Substitutions in a nanobody designed against an orphan protein

The target was an orphan protein, or possibly one domain of it.

Target sequence: MNIQKALAQFITFGSEKDEAIAVIVSAAAAKQPLFTLSTSIMLNVFERCLHNEIALDDLELWANVIEARDDIDCAECEGVIYALSNSEQMGELNHEKLAKLATLLQE

Starting nanobody, numbered sequentially along the chain: QVQLVESGGGLVQAEGSLRLSCLVSGDILGSYILGWYRQAPGKQREFVARIKSSDSTKYADSVRGRFTISKDNSKKTLYLQMGSLQPEDTAVYYCRLRQLRTYWGQGTQVTVSS

Backbone model:
Amino acid sequence: MNIQKALAQFITFGSEKDEAIAVIVSAAAAKQPLFTLSTSIMLNVFERCLHNEIALDDLELWANVIEARDDIDCAECEGVIYALSNSEQMGELNHEKLAKLATLLQE
Amino acid sequence: QVQLVESGGGLVQAEGSLRLSCLVSGDILGSYILGWYRQAPGKQREFVARIKSSDSTKYADSVRGRFTISKDNSKKTLYLQMGSLQPEDTAVYYCRLRQLRTYWGQGTQVTVSS
Repeated sequence: MNIQKALAQFITFGSEKDEAIAVIVSAAAAKQPLFTLSTSIMLNVFERCLHNEIALDDLELWANVIEARDDIDCAECEGVIYALSNSEQMGELNHEKLAKLATLLQE
Repeated sequence: QVQLVESGGGLVQAEGSLRLSCLVSGDILGSYILGWYRQAPGKQREFVARIKSSDSTKYADSVRGRFTISKDNSKKTLYLQMGSLQPEDTAVYYCRLRQLRTYWGQGTQVTVSS
């Protein structure tokens, strides 16, 4: 699996996400963007989390990886990524907070 | 597992300098963020500076121009060079690593006397 495919699988919580994680953690970020985290992808992930298809604990790990890599363009969702990766400062994530974040992204 | 150990804190006079170190033991992944945070008595923990695996840096406005964050990959060590220290810089300083998970050090006390 190449890095561009691995980023897509990881970011979308795809069926090959575990293989993708292994590729991503061993690879340095490219000097240019390889994948864009869009609002629509973020909303899909949140919806799956609200339906218990994705664990809440996995969202912090997901946000940490996204923010640490310069080859992922997260400009559309920057504030949400910060909130997910800073639970000590923003308070513990729950379904109520997640639903509020999803509403803000949809305006 | 990953552990972070801060050192280099102490008592210093105003306008003085200190260099903080943070040793990372355990596996560092290919993409990460290393950072410094501080907490003064009665205040919330606040961001000071961070450096990414790419060497990209960011500073809080209150320390810009006075503090310098750096890392030595071969020694697995994060540094904070603090200059022109003032009494308001007095705090416990924490090292933080974000990769898959978030890790915190135990903190090191910095006290700046007038």

All structures and binding effects described here were predicted by computation, and none was measured.

1. The first candidate carried S54Y in the nanobody's CDR2, where serine hydrogen-bonded to D70 in a target loop. It was expected to be a far weaker binder than the starting design. No reliable bound structure emerged. Tyrosine also has a hydroxyl, but holds it at the end of a large ring, which probably could not reproduce serine's short reach to the carboxylate.

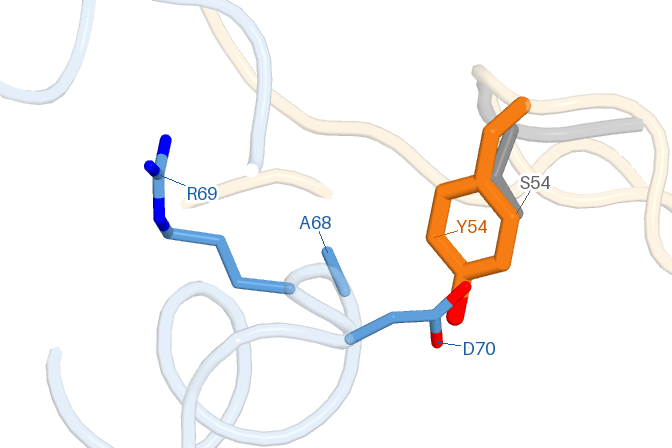
S54Y laid onto the starting design's pose near target A68, R69 and D70, with the old side chain gray, the new one orange and target residues blue. Dashes in these pictures mark polar contacts in a single prediction; a bond that most other predictions lack is treated as absent in the text.

2. Y32M replaced a CDR1 tyrosine that only grazed target A68. The substitution was expected to reduce affinity sharply, and the complex could not be modelled with confidence. So slight a contact does not explain the loss; the ring may instead have supported the nanobody's own loop.

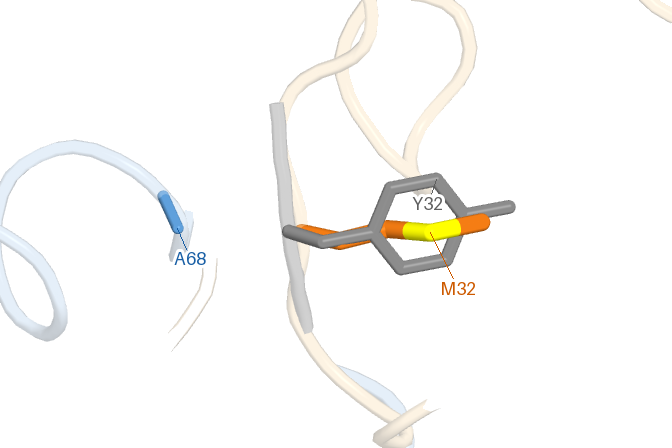
Y32M beside target A68.

3. The neighbouring CDR1 serine lay against target loop residue R69 and hydrogen-bonded to it. With S31L, the nanobody was expected to be a weaker binder, and its placement on the target became uncertain. Leucine is larger and its side chain cannot hydrogen-bond, so it probably suited this polar contact poorly.

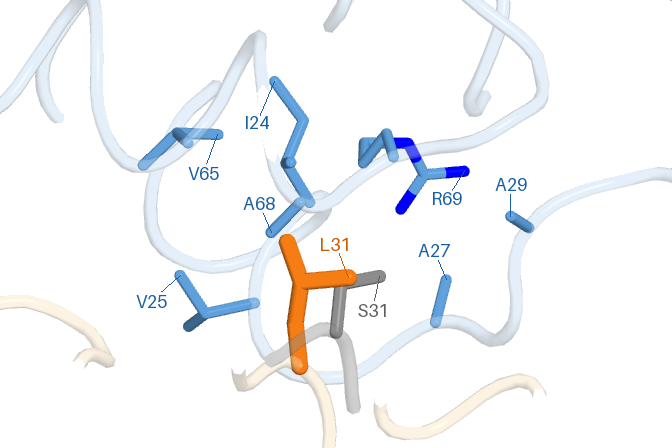
S31L among target residues including V25, A68 and R69.

4. S31H exchanged the same serine, the partner of target R69, for a polar ring. This too was expected to reduce affinity, and it gave no dependable pose. Histidine can form hydrogen bonds, which suggested that polarity alone was insufficient and that serine's small size also mattered.

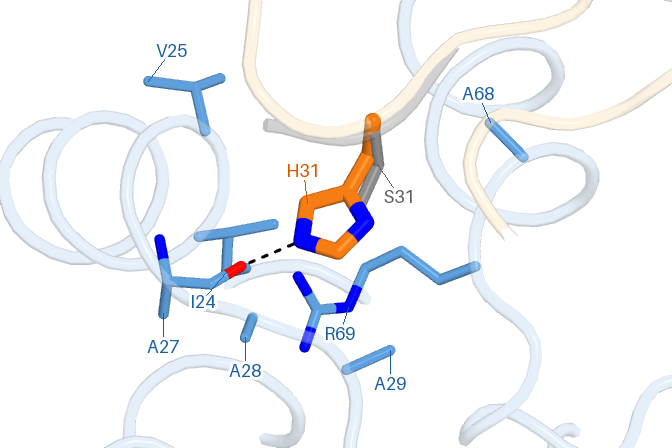
S31H with nearby target residues, including A27, A68 and R69.

5. S31P put proline in place of the serine that met target R69. A much weaker binder was expected, with no well-defined binding position. Proline lacks the hydroxyl, removes the backbone NH and restricts the chain's rotation, so it may have distorted CDR1 as well as giving up the polar contact.

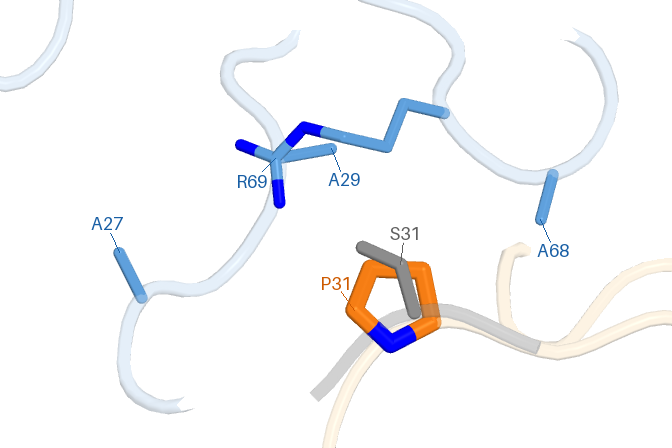
S31P near target A27, A29, A68 and R69.

6. In CDR3, T102 hydrogen-bonded to N64 on a target helix. T102V kept nearly the same shape while swapping the hydroxyl for a methyl group. It was expected to reduce affinity greatly, and the docking was unresolved. A nonpolar group may have been unwelcome beside the asparagine's amide, although a change in the loop's shape was also possible.

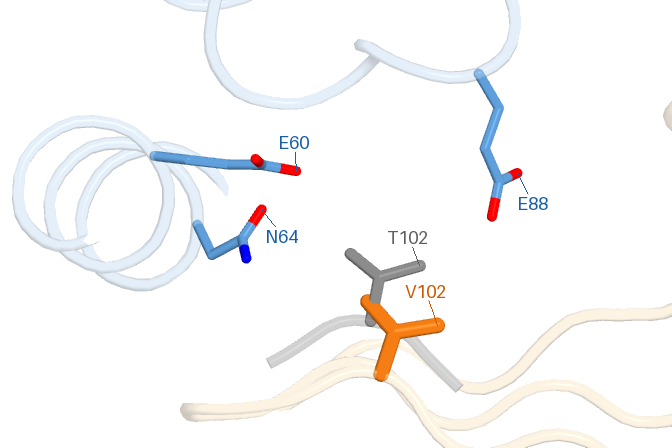
T102V with target E60, N64 and E88.

7. S54G removed the CDR2 side chain that bonded to target D70. The candidate was expected to be a much weaker binder, and no trustworthy complex was obtained. Glycine offers the carboxylate no side-chain donor and probably loosened the loop. The starting sequence remained the best design so far.

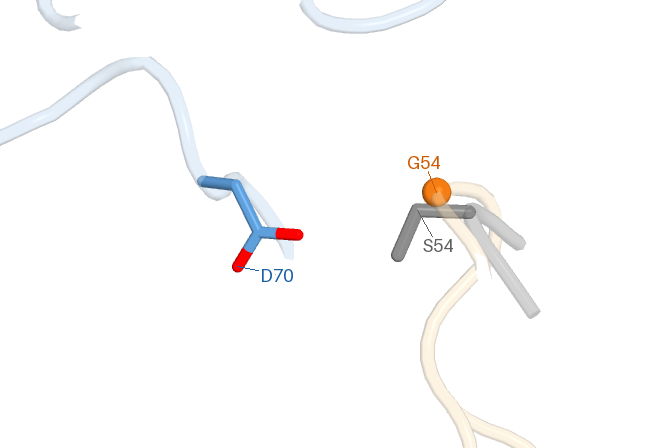
S54G beside target D70.

8. R98Q changed a CDR3 arginine that hydrogen-bonded to target N64 and S85 and formed a salt bridge with E67, all helical residues. The substitution was expected to enhance affinity. Glutamine rested against N64, hydrogen-bonded to its backbone and also bonded to E67, while the bond between nanobody T102 and target N64 disappeared. The shorter, neutral amide apparently fitted this helix well enough to outweigh the lost salt bridge. The result also showed that the T102 bond was dispensable in this setting. R98Q was carried forward as the best design so far.

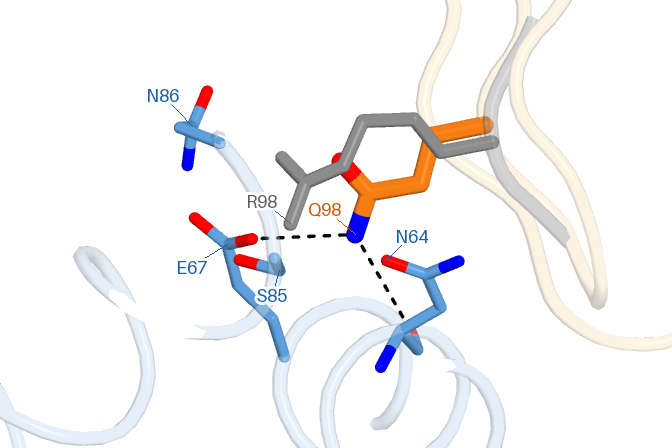
R98Q with target N64, E67, S85 and N86.

9. Q98G stripped away the new glutamine side chain, which engaged target N64 and E67. Compared with the R98Q design, it was expected to reduce affinity severely, and it left the binding mode in doubt. The gain from glutamine therefore seemed to come from its own packing and hydrogen bonds, and not simply from relieving arginine's bulk.

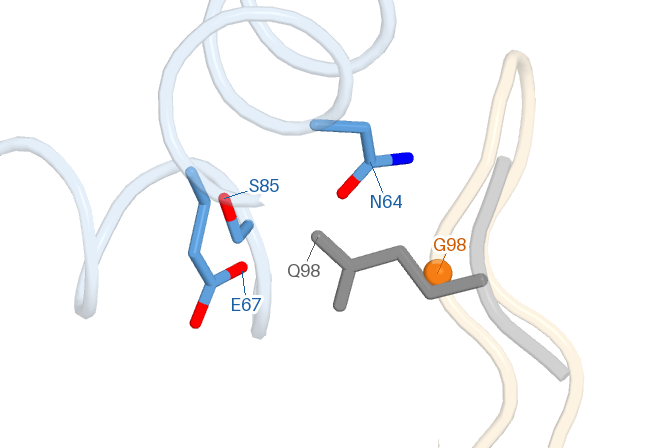
Q98G near target N64, E67 and S85.

10. Y32I placed a branched aliphatic residue at the CDR1 position that brushed target A68. This candidate was expected to be a far weaker binder and could not be placed reliably. As with methionine, hydrophobicity did not stand in for tyrosine, which again pointed to a possible structural role.

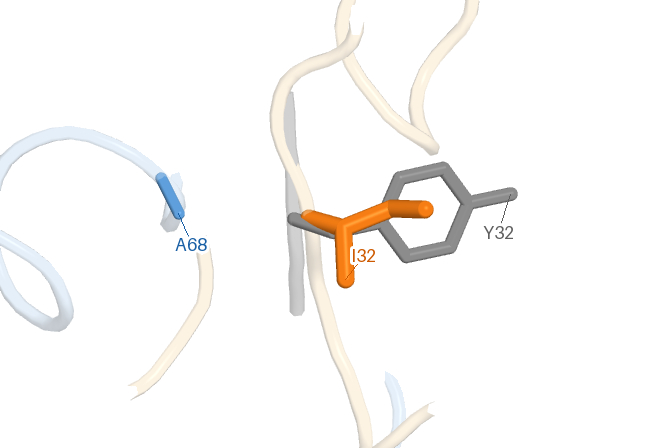
Y32I beside target A68.

11. S54K offered target D70 a positive charge in place of the serine's hydrogen bond. A large reduction in affinity was expected, and no convincing bound arrangement was found. Although lysine can pair with aspartate, it was probably too long for this site, and nanobody K52 already supplied a salt bridge to D70.

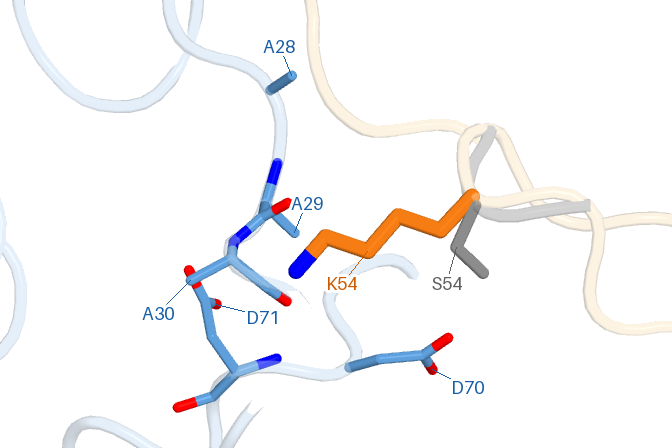
S54K laid onto the R98Q design's pose, with target residues including A29, D70 and D71.

12. At the end of CDR1, I33 sat against target helix residues E67 and A68. I33M was expected to give a weaker binder. Methionine touched the same residues, so the contacts alone did not account for the difference. The stiffer, branched isoleucine may have filled the space more snugly.

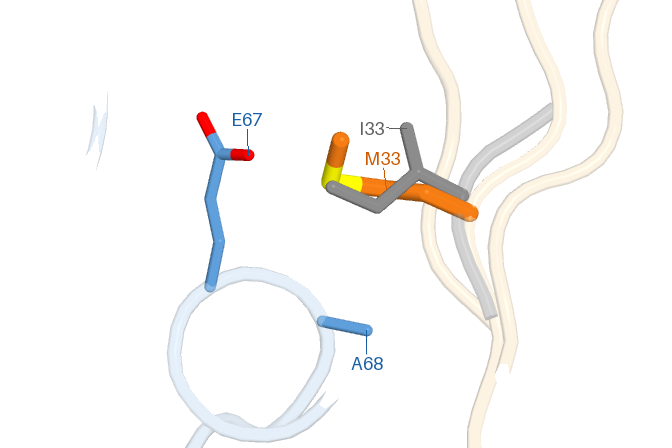
I33M against target E67 and A68.

13. S56R lengthened a CDR2 residue that had only marginal contact with target D70. It was expected to reduce affinity, even though the arginine lay against D70 and formed a salt bridge with it. That pairing may not have repaid the cost of ordering and partly desolvating a long, charged side chain.

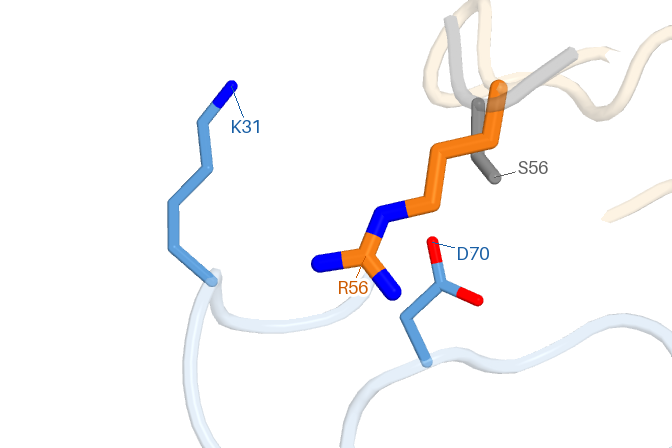
S56R with target K31 and D70.

14. In the best design so far, R96 of CDR3 hydrogen-bonded to the backbone of target S85 and formed a salt bridge with E88. R96Y was expected to reduce affinity substantially. Tyrosine made no lasting contact with the target, although nanobody framework residue Y37 gained a hydrogen bond to target N86. Arginine's reach and charge were probably both needed to span this patch.

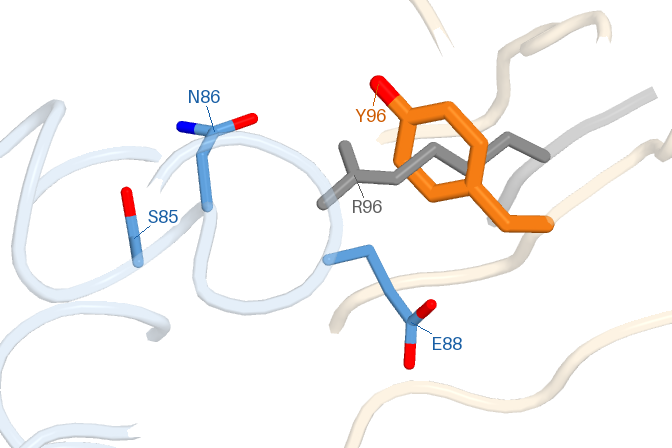
R96Y near target S85, N86 and E88.

15. S54N replaced the CDR2 hydroxyl that bonded to target D70 with an amide. The candidate was expected to be a much weaker binder. Yet asparagine kept a hydrogen bond to D70, and nanobody Y37 and T102 gained bonds to target N86 and N64, respectively. These contacts did not explain the loss. Taken with tyrosine, glycine and lysine, the result suggested that the site depended on serine's particular size and geometry.

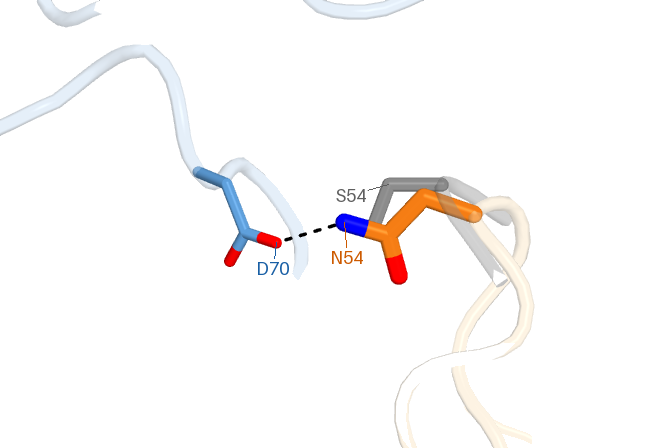
S54N beside target D70.

16. Q98D put a shorter, acidic side chain where the CDR3 glutamine met target N64 and E67. It was expected to reduce affinity steeply, and the modelled pose was unreliable. Aspartate lacks the amide's hydrogen-bond donor and would bring a negative charge close to E67, so it probably both lost bonds and introduced repulsion.

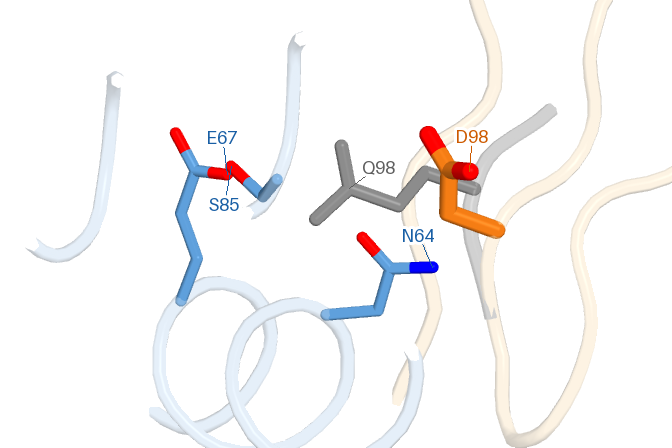
Q98D with target N64, E67 and S85.

17. K58I altered a CDR2 lysine that had no persistent contact with the target. Affinity was expected to stay about the same. Isoleucine likewise stayed clear of the target, consistent with a position outside the interface. A salt bridge appeared between nanobody R50 and target E67 without evident benefit, and the substitution was not kept.

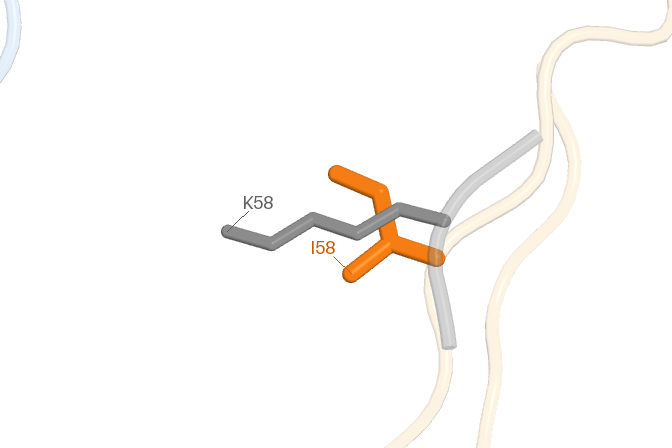
K58I, with no target residue close enough to be drawn.

18. G30V added a branched side chain in CDR1, where glycine had made a backbone-to-backbone hydrogen bond with target V25. This candidate was expected to be a stronger binder than the R98Q design. Valine gave up that bond and nestled against target S26, A27 and A28, where a helix runs into a loop, while nanobody Y37 gained a hydrogen bond to target N86. The new packing was the likelier cause, since the Y37 bond had also appeared in candidates with much lower predicted affinity. Small target side chains probably left room for a compact hydrophobic group. G30V was kept.

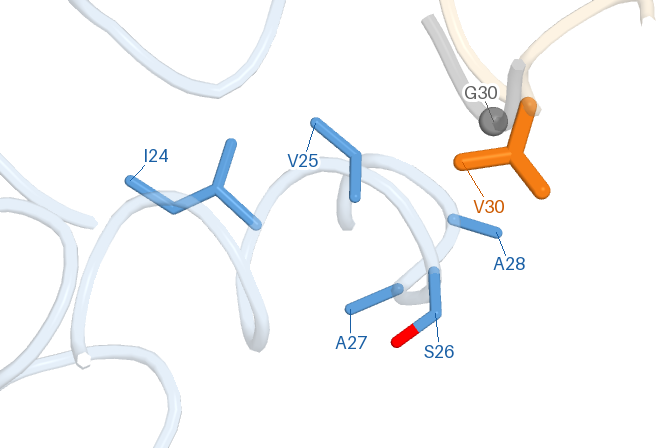
G30V with target I24, V25, S26, A27 and A28.

The best design overall was G30V/R98Q. It had a confidently modelled interface and was expected to be a far stronger binder than the starting nanobody.

Final sequence: QVQLVESGGGLVQAEGSLRLSCLVSGDILVSYILGWYRQAPGKQREFVARIKSSDSTKYADSVRGRFTISKDNSKKTLYLQMGSLQPEDTAVYYCRLQQLRTYWGQGTQVTVSS

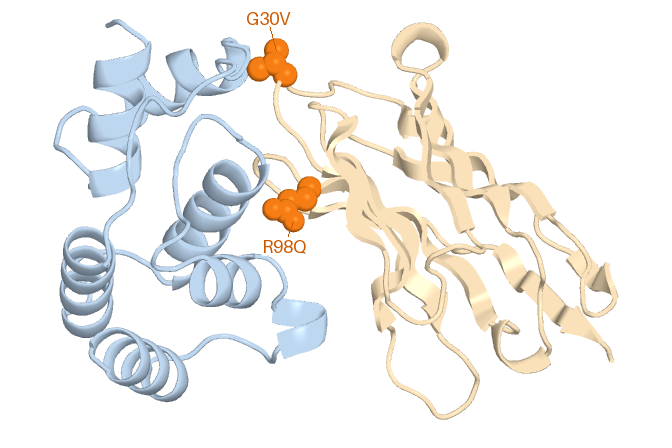
The final complex, with the target pale blue, the nanobody pale orange and the side chains of G30V/R98Q as orange spheres.

For this target, the predictions favored compact hydrophobic packing combined with polar groups of closely matched length. In the nanobody's CDR1, they favored valine at 30 against target S26 to A28, serine at 31 against R69, and isoleucine at 33 against E67 and A68, with tyrosine retained at 32 despite its slight contact. In CDR2, they favored serine at 54 for target D70, alongside the K52 salt bridge. In CDR3, they favored arginine at 96 for target S85 and E88, neutral glutamine at 98 for N64 and E67, and threonine over valine at 102.

Other nanobody residues contributed to the final modelled interface but were never varied: L29 and L100 against target V25, R101 against L61, and the framework's Y37 and W104 against N86, Q89 and E88. The predictions disfavored larger residues or proline at 31, aliphatic replacements at 32, methionine at 33, every replacement tried at 54, arginine at 56, tyrosine at 96, and glycine or aspartate at 98. An added salt bridge or hydrogen bond was not in itself enough to raise predicted affinity.